# Substitutions in a minibinder against a nuclear transport factor 2 family protein

The target is a nuclear transport factor 2 family protein from Pseudomonadota.

Target sequence: MDTDARALHSLAQTYFDGAYEMDADKFASIFHPSSSVTKVGDDGNVNVTPIGTWLAAVRNMKAPKQQGLERRDQILSIDVDGELALLKLKLQIPPRYFTDMLSCLKVNGTWKIAQKVMTSKT

Starting binder sequence: SEEEERRLERRLQALRRRLRQASPEERPAIRKQMQDVIGQFARFDPDGPFGSEKFERYVRQLK

In silico complex, binder last:
């Protein structure tokens, strides 16, 4: 059984649980400290949020779990090439629906998210 | 509340002024404080980390 595939699947589950619980510590365990979250804003500009700022926001948000919201987490693909991987995920925090691409690197034997690029719809 | 949000905005602007005057050695600590203040705005804008224009304006101030 491919050890990297298992580890990346586990990383995706931690990511989904982090989002459902708004658990910044779960996110911190899988994001590299130099990583960022990138999206196109409503004004058409590209916005890059450093992960530390994003985690601080997560700590101040009400969790979907506490609101009783329905989760619909999907792993669309896990592509692995040596110490590089790309995860394509879908999840929801109603009324928002997210498509996330997580670029991952194996750093000292452990997979970490190096960059998150995302879109959302309502 | 609006009063609490305005207080956070004032604190963010004070930190921004300190950042402009800071040495390279001081900047990381000030940026960390700014990150924490920006994160607290999520209490008033739950869509912020998902890309609200208001949150993005605050994030841009880290530069």
């Amino acid at each position: 059984m491919d050890t990297d595939a298992r580890a990346l699947h586990s990383l995706a589950q931690t990511y989904f649980d982090g989002a459902y619980e708004m658990d910044a510590d779960k996110f911190a365990s899988i994001f590299h400290p130099s990583s960022s979250v990138t999206k196109v804003g409503d004004d058409g500009n590209v916005n890059v949020t450093p992960i530390g700022t994003w985690l601080a926001a997560v700590r101040n948000m009400k969790a979907p779990k506490q609101q009783g919201l329905e989760r619909r987490d999907q792993i669309l693909s896990i592509d692995v090439d040596g110490e590089l991987a790309l995860l394509k995920l879908k999840l929801q925090i109603p009324p928002r629906y997210f498509t996330d691409m997580l670029s991952c690197l194996k750093v000292n034997g452990t997979w970490k998210i190096a960059q998150k690029v995302m879109t959302s719809k309502t | 509340s609006e009063e609490e949000e305005r207080r956070l905005e004032r604190r963010l602007q004070a930190l921004r002024r300190r950042l402009r005057q800071a040495s390279p050695e001081e900047r990381p600590a000030i940026r960390k404080q700014m990150q924490d203040v920006i994160g607290q705005f999520a209490r008033f804008d739950p869509d912020g980390p998902f890309g609200s224009e208001k949150f993005e304006r605050y994030v841009r101030q880290l530069k």

All structures and binding outcomes here are computed predictions, not measurements.

## Step 1: glutamine 40 to aspartate, glutamate 56 to lysine

Q: Is this variant predicted to bind more tightly or more loosely than the starting design?

A: Far more loosely. The binder's Glu56 forms a salt bridge with target Lys39 and rests against target Asn47, while its Gln40 only grazes target Asn60. The variant cannot be placed reliably on the target, so repulsion between the two lysines is only a possible explanation.

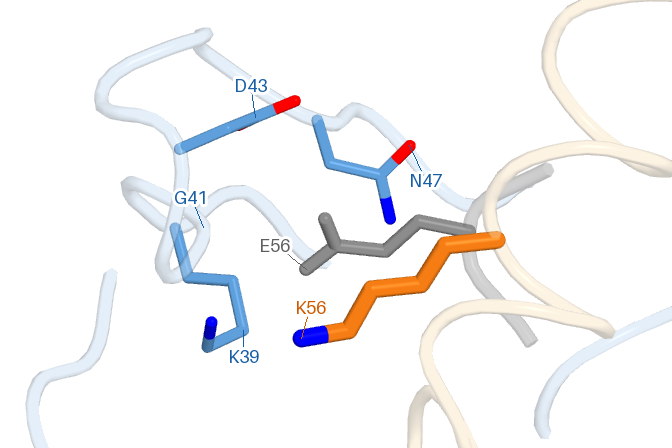
Glutamate 56 to lysine, overlaid on the earlier pose, with the old side chain gray, the new one orange, and target Lys39, Asp43 and Asn47 blue. Only one of the repeated predictions is pictured each time, with dashes for its possible hydrogen bonds; the description keeps to bonds found in a majority of the models.

## Step 2: proline 46 to isoleucine, proline 49 to methionine

Q: Do these loop substitutions damage the interface?

A: Yes, predicted binding suffers greatly. The binder's Met49 keeps proline's contacts with target Ala57 and Met61 and adds Trp54 and Val58, while binder Ile46 stays peripheral. However, binder Phe55 loses target Ala57. Proline restricts the backbone, so one or both prolines may hold the loop in a useful shape.

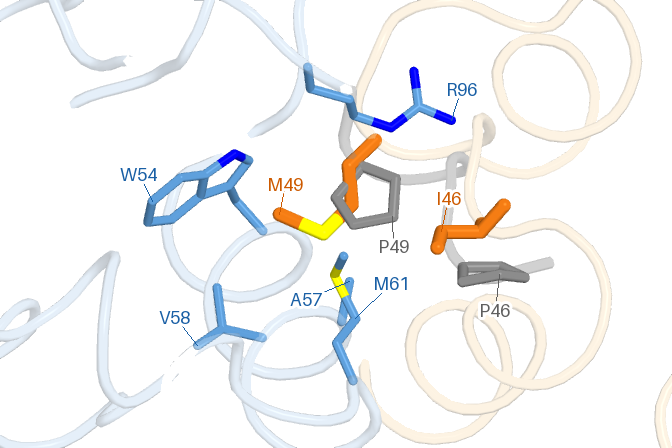
Proline 49 to methionine and proline 46 to isoleucine, with target Trp54, Ala57, Val58, Met61 and Arg96.

## Step 3: glycine 39 to valine, glutamine 40 to tyrosine

Q: Does this variant outperform the best design so far?

A: No, it is predicted to underperform badly. Gly39, in the binder's second helix, makes a backbone hydrogen bond to target Asn60. Such a close approach may leave no room for valine, but the variant has no dependable modelled pose, and the tyrosine could also contribute.

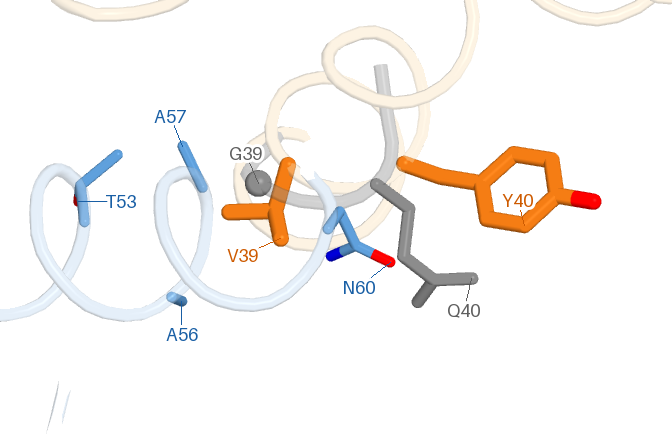
Glycine 39 to valine and glutamine 40 to tyrosine, with target Thr53, Ala56, Ala57 and Asn60.

## Step 4: glycine 51 to serine, glutamate 56 to glycine

Q: What consequence do these substitutions have for binding?

A: Predicted binding becomes weaker. Gly56, in the binder's third helix, gives up the salt bridge to target Lys39 and most contact with Asn47. In the binder's loop, Ser51 makes only glancing contacts, and Asp47 and Phe50 stop packing against target Arg96. Little seems to replace what is lost.

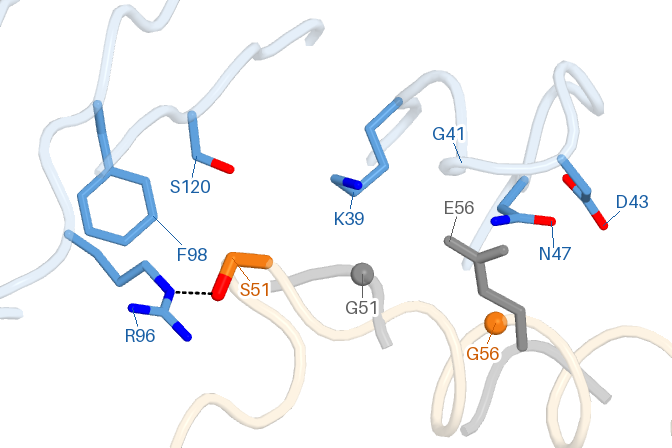
Glycine 51 to serine and glutamate 56 to glycine, with target Lys39, Asn47, Arg96 and Ser120.

## Step 5: glutamine 35 to methionine, phenylalanine 50 to asparagine

Q: Where does this variant land relative to the best design so far?

A: Below it in predicted binding. The binder's Met35 covers target Gly52 and Thr53, as glutamine does. Its Phe50 lies against target Met61, Arg96 and Phe98, whereas the smaller, polar asparagine keeps only Phe98, which plausibly explains part of the drop.

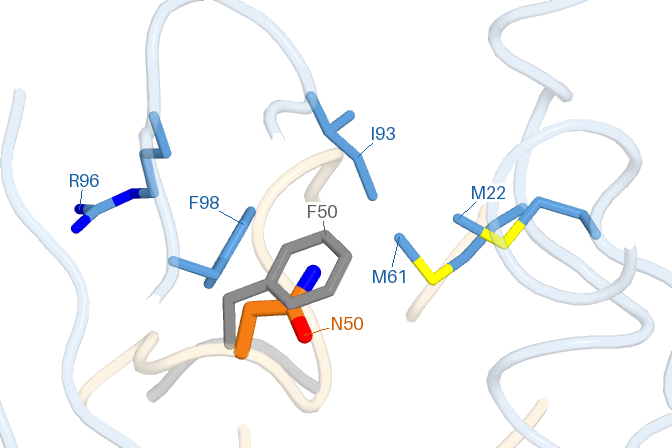
Phenylalanine 50 to asparagine, with target Met22, Met61, Ile93, Arg96 and Phe98.

## Step 6: phenylalanine 50 to aspartate, glycine 51 to asparagine

Q: Would this pair disrupt binding?

A: Yes, modelled binding is severely disrupted. The binder's Asp50 trades aromatic packing for a negative charge near target Asp42, probably a repulsive pairing. Its Asn51 finds no lasting partner, and its Asp47 loses the salt bridge to target Arg96.

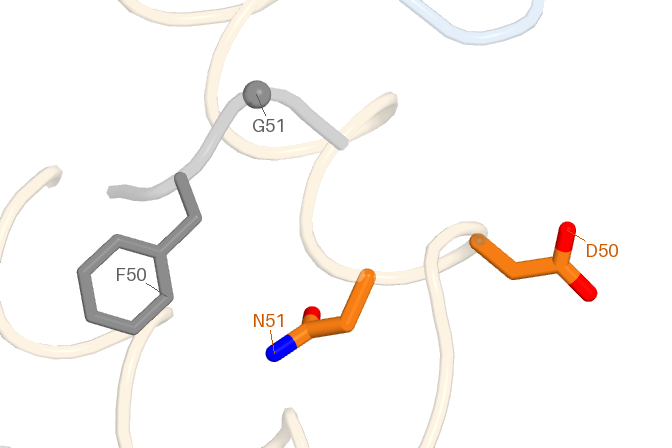
Phenylalanine 50 to aspartate and glycine 51 to asparagine, with the old binder overlaid on the new pose and no target residue near enough to draw.

## Step 7: glutamine 35 to methionine, glutamate 56 to lysine

Q: Should we expect tighter or looser binding than from the best design so far?

A: Much looser, by prediction. The binder's Met35 again covers target Gly52 and Thr53, while its Leu62 leaves that threonine. Binder Lys56 pairs with target Asp43 instead of Lys39 and hydrogen-bonds to Asn47. Both Lys56 variants fare poorly, suggesting that a positive charge is unsuitable here even when it finds a partner.

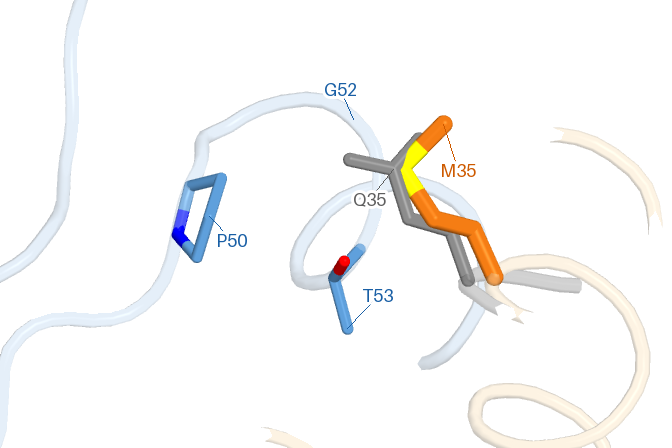
Glutamine 35 to methionine, with target Pro50, Gly52 and Thr53.

## Step 8: glycine 51 to aspartate, leucine 62 to phenylalanine

Q: Is the interface harmed by these changes?

A: Yes, binding is expected to suffer. The binder's Asp51 gains salt bridges to target Lys39 and Arg96 and a hydrogen bond to Ser120, but sits near the target's acidic Asp42. Binder Phe62 loses leucine's contact with target Thr53. Repulsion or lost packing may outweigh the new bonds.

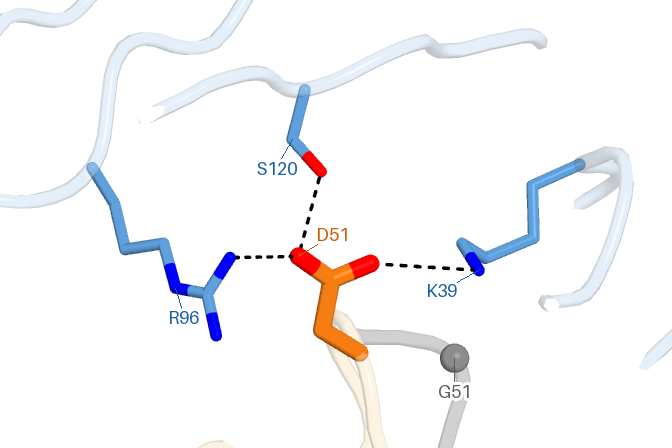
Glycine 51 to aspartate, with target Lys39, Arg96 and Ser120.

## Step 9: glycine 51 to serine, glutamate 56 to phenylalanine

Q: Does this variant outperform the starting design, still the best so far?

A: Yes, it is predicted to bind better, and both substitutions carry forward. The binder's Phe56 lies against target Lys39 and Asn47, with packing in place of the salt bridge. Its Ser51 hydrogen-bonds to target Arg96. Binder Pro49 and Phe50 both reach target Trp54, and Phe50 exchanges target Arg96 for Met22. Step 4 differs only in having glycine at position 56, so phenylalanine is the better of the two, probably because its ring covers more target surface.

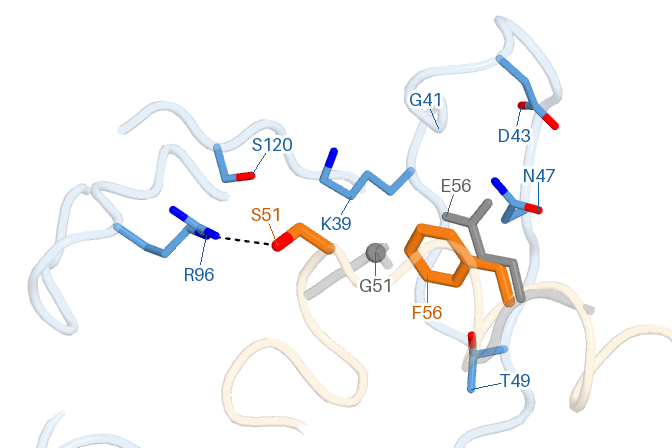
Glutamate 56 to phenylalanine and glycine 51 to serine, with target Lys39, Asn47, Arg96 and Ser120.

## Step 10: phenylalanine 55 to methionine, phenylalanine 56 to arginine

Q: What does replacing these two rings do to binding?

A: Computed binding becomes much weaker. The binder's Met55 loses the ring's contacts with target Thr49 and Ala57, and its Arg56 pairs with target Asp43, as lysine does. The binder shifts, breaking the bonds from its Gly39 to target Asn60 and its Asp47 to target Arg96. The rings may help seat the whole binder.

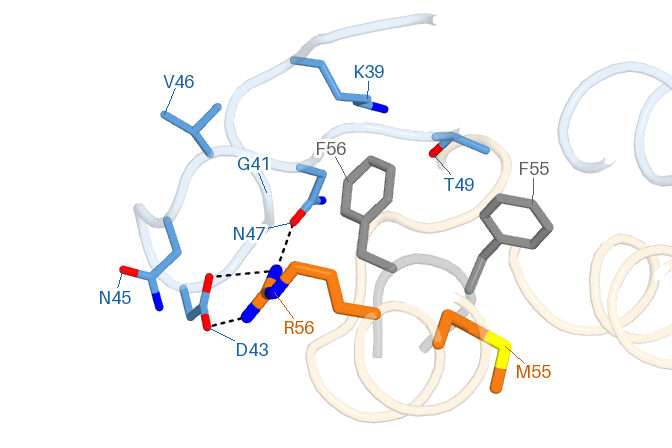
Phenylalanine 56 to arginine and phenylalanine 55 to methionine, with target Lys39, Asp43, Asn47 and Thr49.

## Step 11: glycine 39 to tryptophan, serine 51 to glutamate

Q: Where does this pair rank against the best design so far?

A: Far below it in the predictions. No trustworthy pose emerges to show what becomes of the hydrogen bonds to target Asn60 and Arg96. As with valine, crowding at binder position 39 is plausible but unproven.

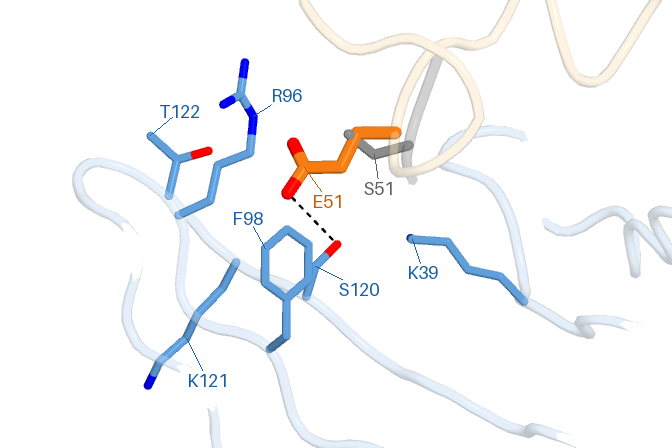
Serine 51 to glutamate, with target Lys39, Arg96, Phe98 and Ser120.

## Step 12: serine 51 to leucine, glutamate 53 to arginine

Q: Would these substitutions disturb binding?

A: Yes, predicted binding declines. The binder's Leu51 cannot make serine's hydrogen bond to target Arg96. Arginine might seem suited to the target's acidic Asp42 and Asp43, but it merely rests against Asp43. Binder Glu53, despite its charge, fits against target Gly41 and Asp42 and hydrogen-bonds to the latter's backbone, which may matter more.

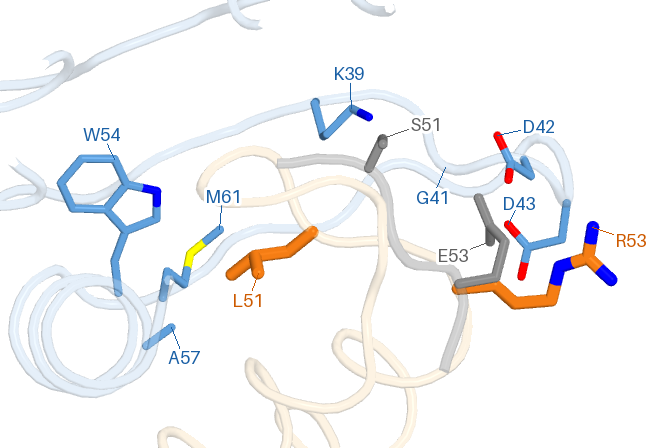
Glutamate 53 to arginine and serine 51 to leucine, with target Lys39, Gly41, Asp42 and Asp43.

## Step 13: proline 49 to tryptophan, valine 59 to phenylalanine

Q: Do these larger side chains tighten or loosen binding?

A: They loosen it greatly in the model. The binder's Trp49 meets target Phe98 instead of Trp54, Ala57 and Met61, and its Phe59 meets target Pro50 instead of Thr49. Binder Phe50 loses target Met22 and Met61, and binder Gly39 loses its hydrogen bond. The added bulk seems to displace existing contacts.

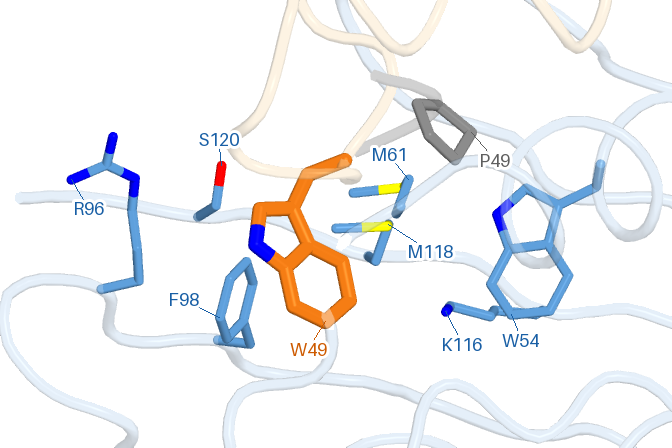
Proline 49 to tryptophan, with target Trp54, Met61, Arg96 and Phe98.

## Step 14: arginine 43 to lysine, phenylalanine 56 to tyrosine

Q: Does this pair damage the interface?

A: No, predicted binding holds about level, though neither substitution is kept. The binder's Tyr56 lies against target Lys39 and Asn47 just as phenylalanine does. Its Lys43 still touches target Asn60 without arginine's hydrogen bond, suggesting that this bond is dispensable.

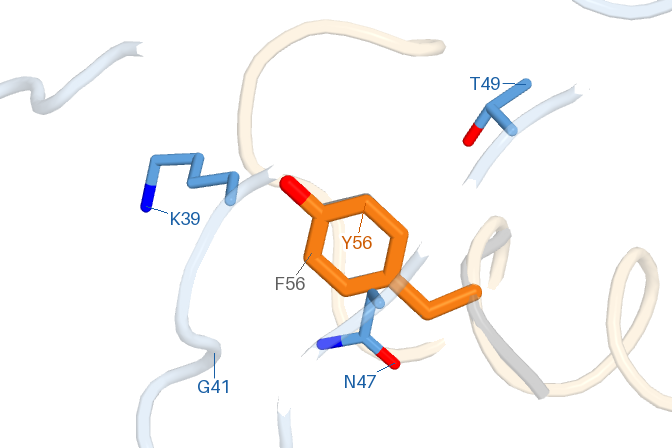
Phenylalanine 56 to tyrosine, with target Lys39, Gly41, Asn47 and Thr49.

## Step 15: valine 59 to alanine, arginine 60 to methionine

Q: Does this variant beat the best design so far?

A: No, its computed binding falls far short. In the binder's third helix, Ala59 loses valine's packing against target Thr49, and Met60 cannot supply arginine's hydrogen bond to target Asn47. Either loss could loosen the helix from this target strand.

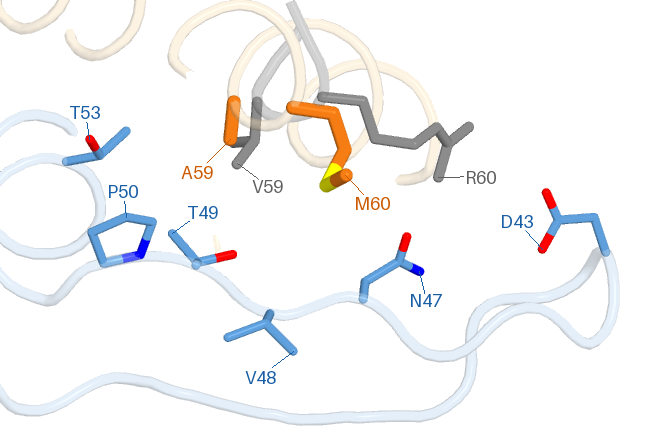
Valine 59 to alanine and arginine 60 to methionine, with target Asn47, Thr49 and Thr53.

## Step 16: phenylalanine 50 to glutamine, serine 51 to aspartate

Q: What effect do these loop substitutions have on binding?

A: Essentially none is predicted, and neither carries forward. The binder's Gln50 gives up target Met22, Met61 and Ile93, but hydrogen-bonds to target Trp54 and Lys116 and rests against Phe98 and Met118. Binder Asp51 forms salt bridges with target Lys39 and Arg96 and a hydrogen bond with Ser120. Together, these polar contacts appear to offset the missing ring.

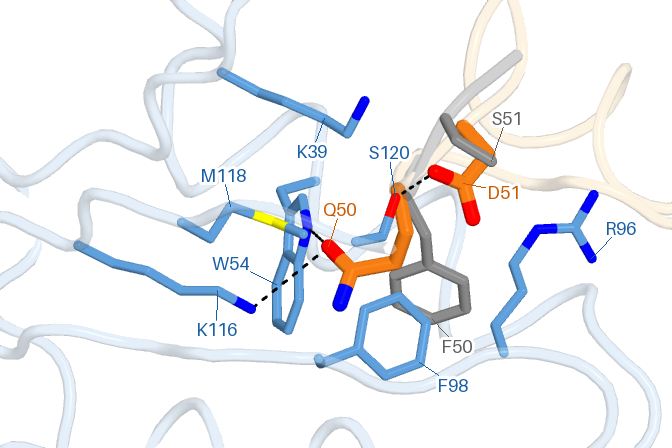
Phenylalanine 50 to glutamine and serine 51 to aspartate, with target Lys39, Trp54, Arg96, Lys116 and Ser120.

## Step 17: leucine 62 to methionine, lysine 63 to glutamine

Q: Where does this variant stand beside the best design so far?

A: Above it in predicted binding, and both substitutions are kept. The binder's Met62 lies against target Pro50, whereas leucine touches target Thr53. Its terminal Gln63 hydrogen-bonds to the backbone of target Val48, replacing a lysine with no stable partner. Either change may help secure the binder's end.

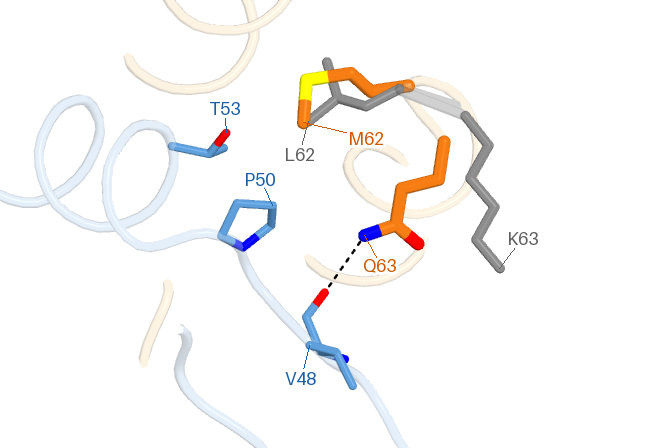
Leucine 62 to methionine and lysine 63 to glutamine, with target Val48, Pro50 and Thr53.

## Step 18: glutamine 35 to glutamate, phenylalanine 56 to glycine

Q: Would these changes disrupt binding?

A: Yes, predicted binding drops sharply. The binder's Glu35 keeps glutamine's contacts and adds a hydrogen bond to target Thr53. Its Gly56, however, scarcely reaches target Asn47, its Glu53 loses the bond to target Asp42, and its Met62 leaves target Pro50. Given steps 4 and 9, the missing ring is the likelier cause.

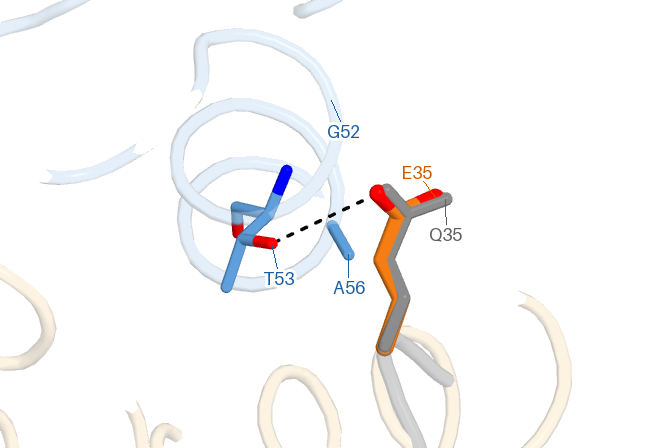
Glutamine 35 to glutamate, with target Gly52, Thr53 and Ala56.

## Step 19: phenylalanine 41 to leucine, glutamine 63 to phenylalanine

Q: Is this variant expected to bind more tightly or more loosely than the best design so far?

A: More tightly, by prediction, and both substitutions are kept. The binder's Phe63 gives up the hydrogen bond to target Val48 and takes over target Pro50 from binder Met62; aromatic rings often sit well against proline. Binder Phe50 gains target Val58, while binder Arg43 loses its hydrogen bond to target Asn60. Binder position 41 has no persistent target contact before or after, so contacts do not explain any part it plays.

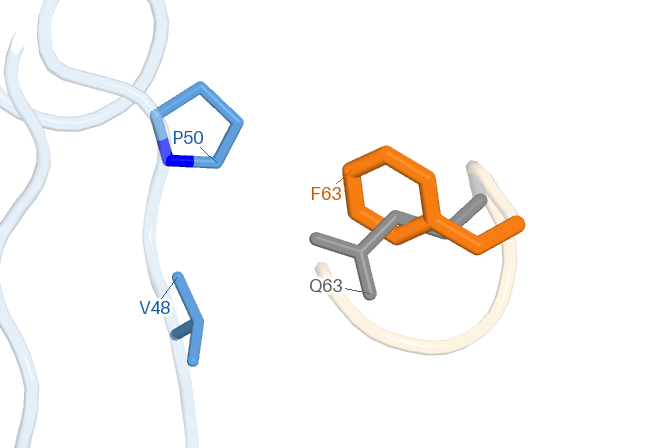
Glutamine 63 to phenylalanine, with target Val48 and Pro50.

## The resulting design

The step 19 variant is the best overall and is predicted to bind far better than the start. It carries phenylalanine 41 to leucine, glycine 51 to serine, glutamate 56 to phenylalanine, leucine 62 to methionine and lysine 63 to phenylalanine, and its interface is modelled with confidence.

Final binder sequence: SEEEERRLERRLQALRRRLRQASPEERPAIRKQMQDVIGQLARFDPDGPFSSEKFFRYVRQMF

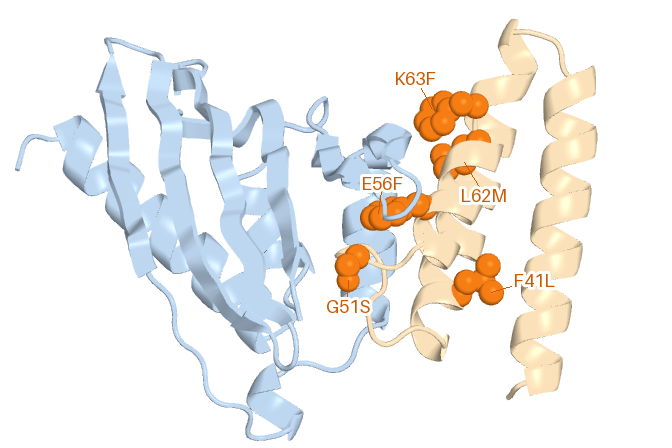
The final complex, with the target pale blue, the binder pale orange and side chains that differ from the start as orange spheres.

## What this target wants from a binder

The predictions favor an aromatic ring at binder position 56, against target Lys39 and Asn47. Nearby, they favor hydrophobic Phe55 and Val59 on the binder against target Thr49, a ring at binder position 63 against target Pro50, and hydrogen bonds from binder Glu53 and Arg60 to target Asp42 and Asn47, respectively.

In the binder's loop, they favor Pro49 and Phe50 on the hydrophobic patch around target Trp54 and Met61, with binder Asp47 and Ser51 engaging target Arg96. Glutamine 50 with aspartate 51 is a comparable polar alternative for that loop. The binder's second helix contributes Gln35 and Ile38 against target Thr53, and tiny Gly39 beside target Asn60.

The predictions disfavor binders with glycine or a positive charge at 56, larger residues at 39 or 49, or asparagine or aspartate at 50. Because the substitutions come in pairs, most of these preferences are inferences. Overall, the predictions favor adding contacts while preserving the existing fit, and a new salt bridge is no guarantee of improvement.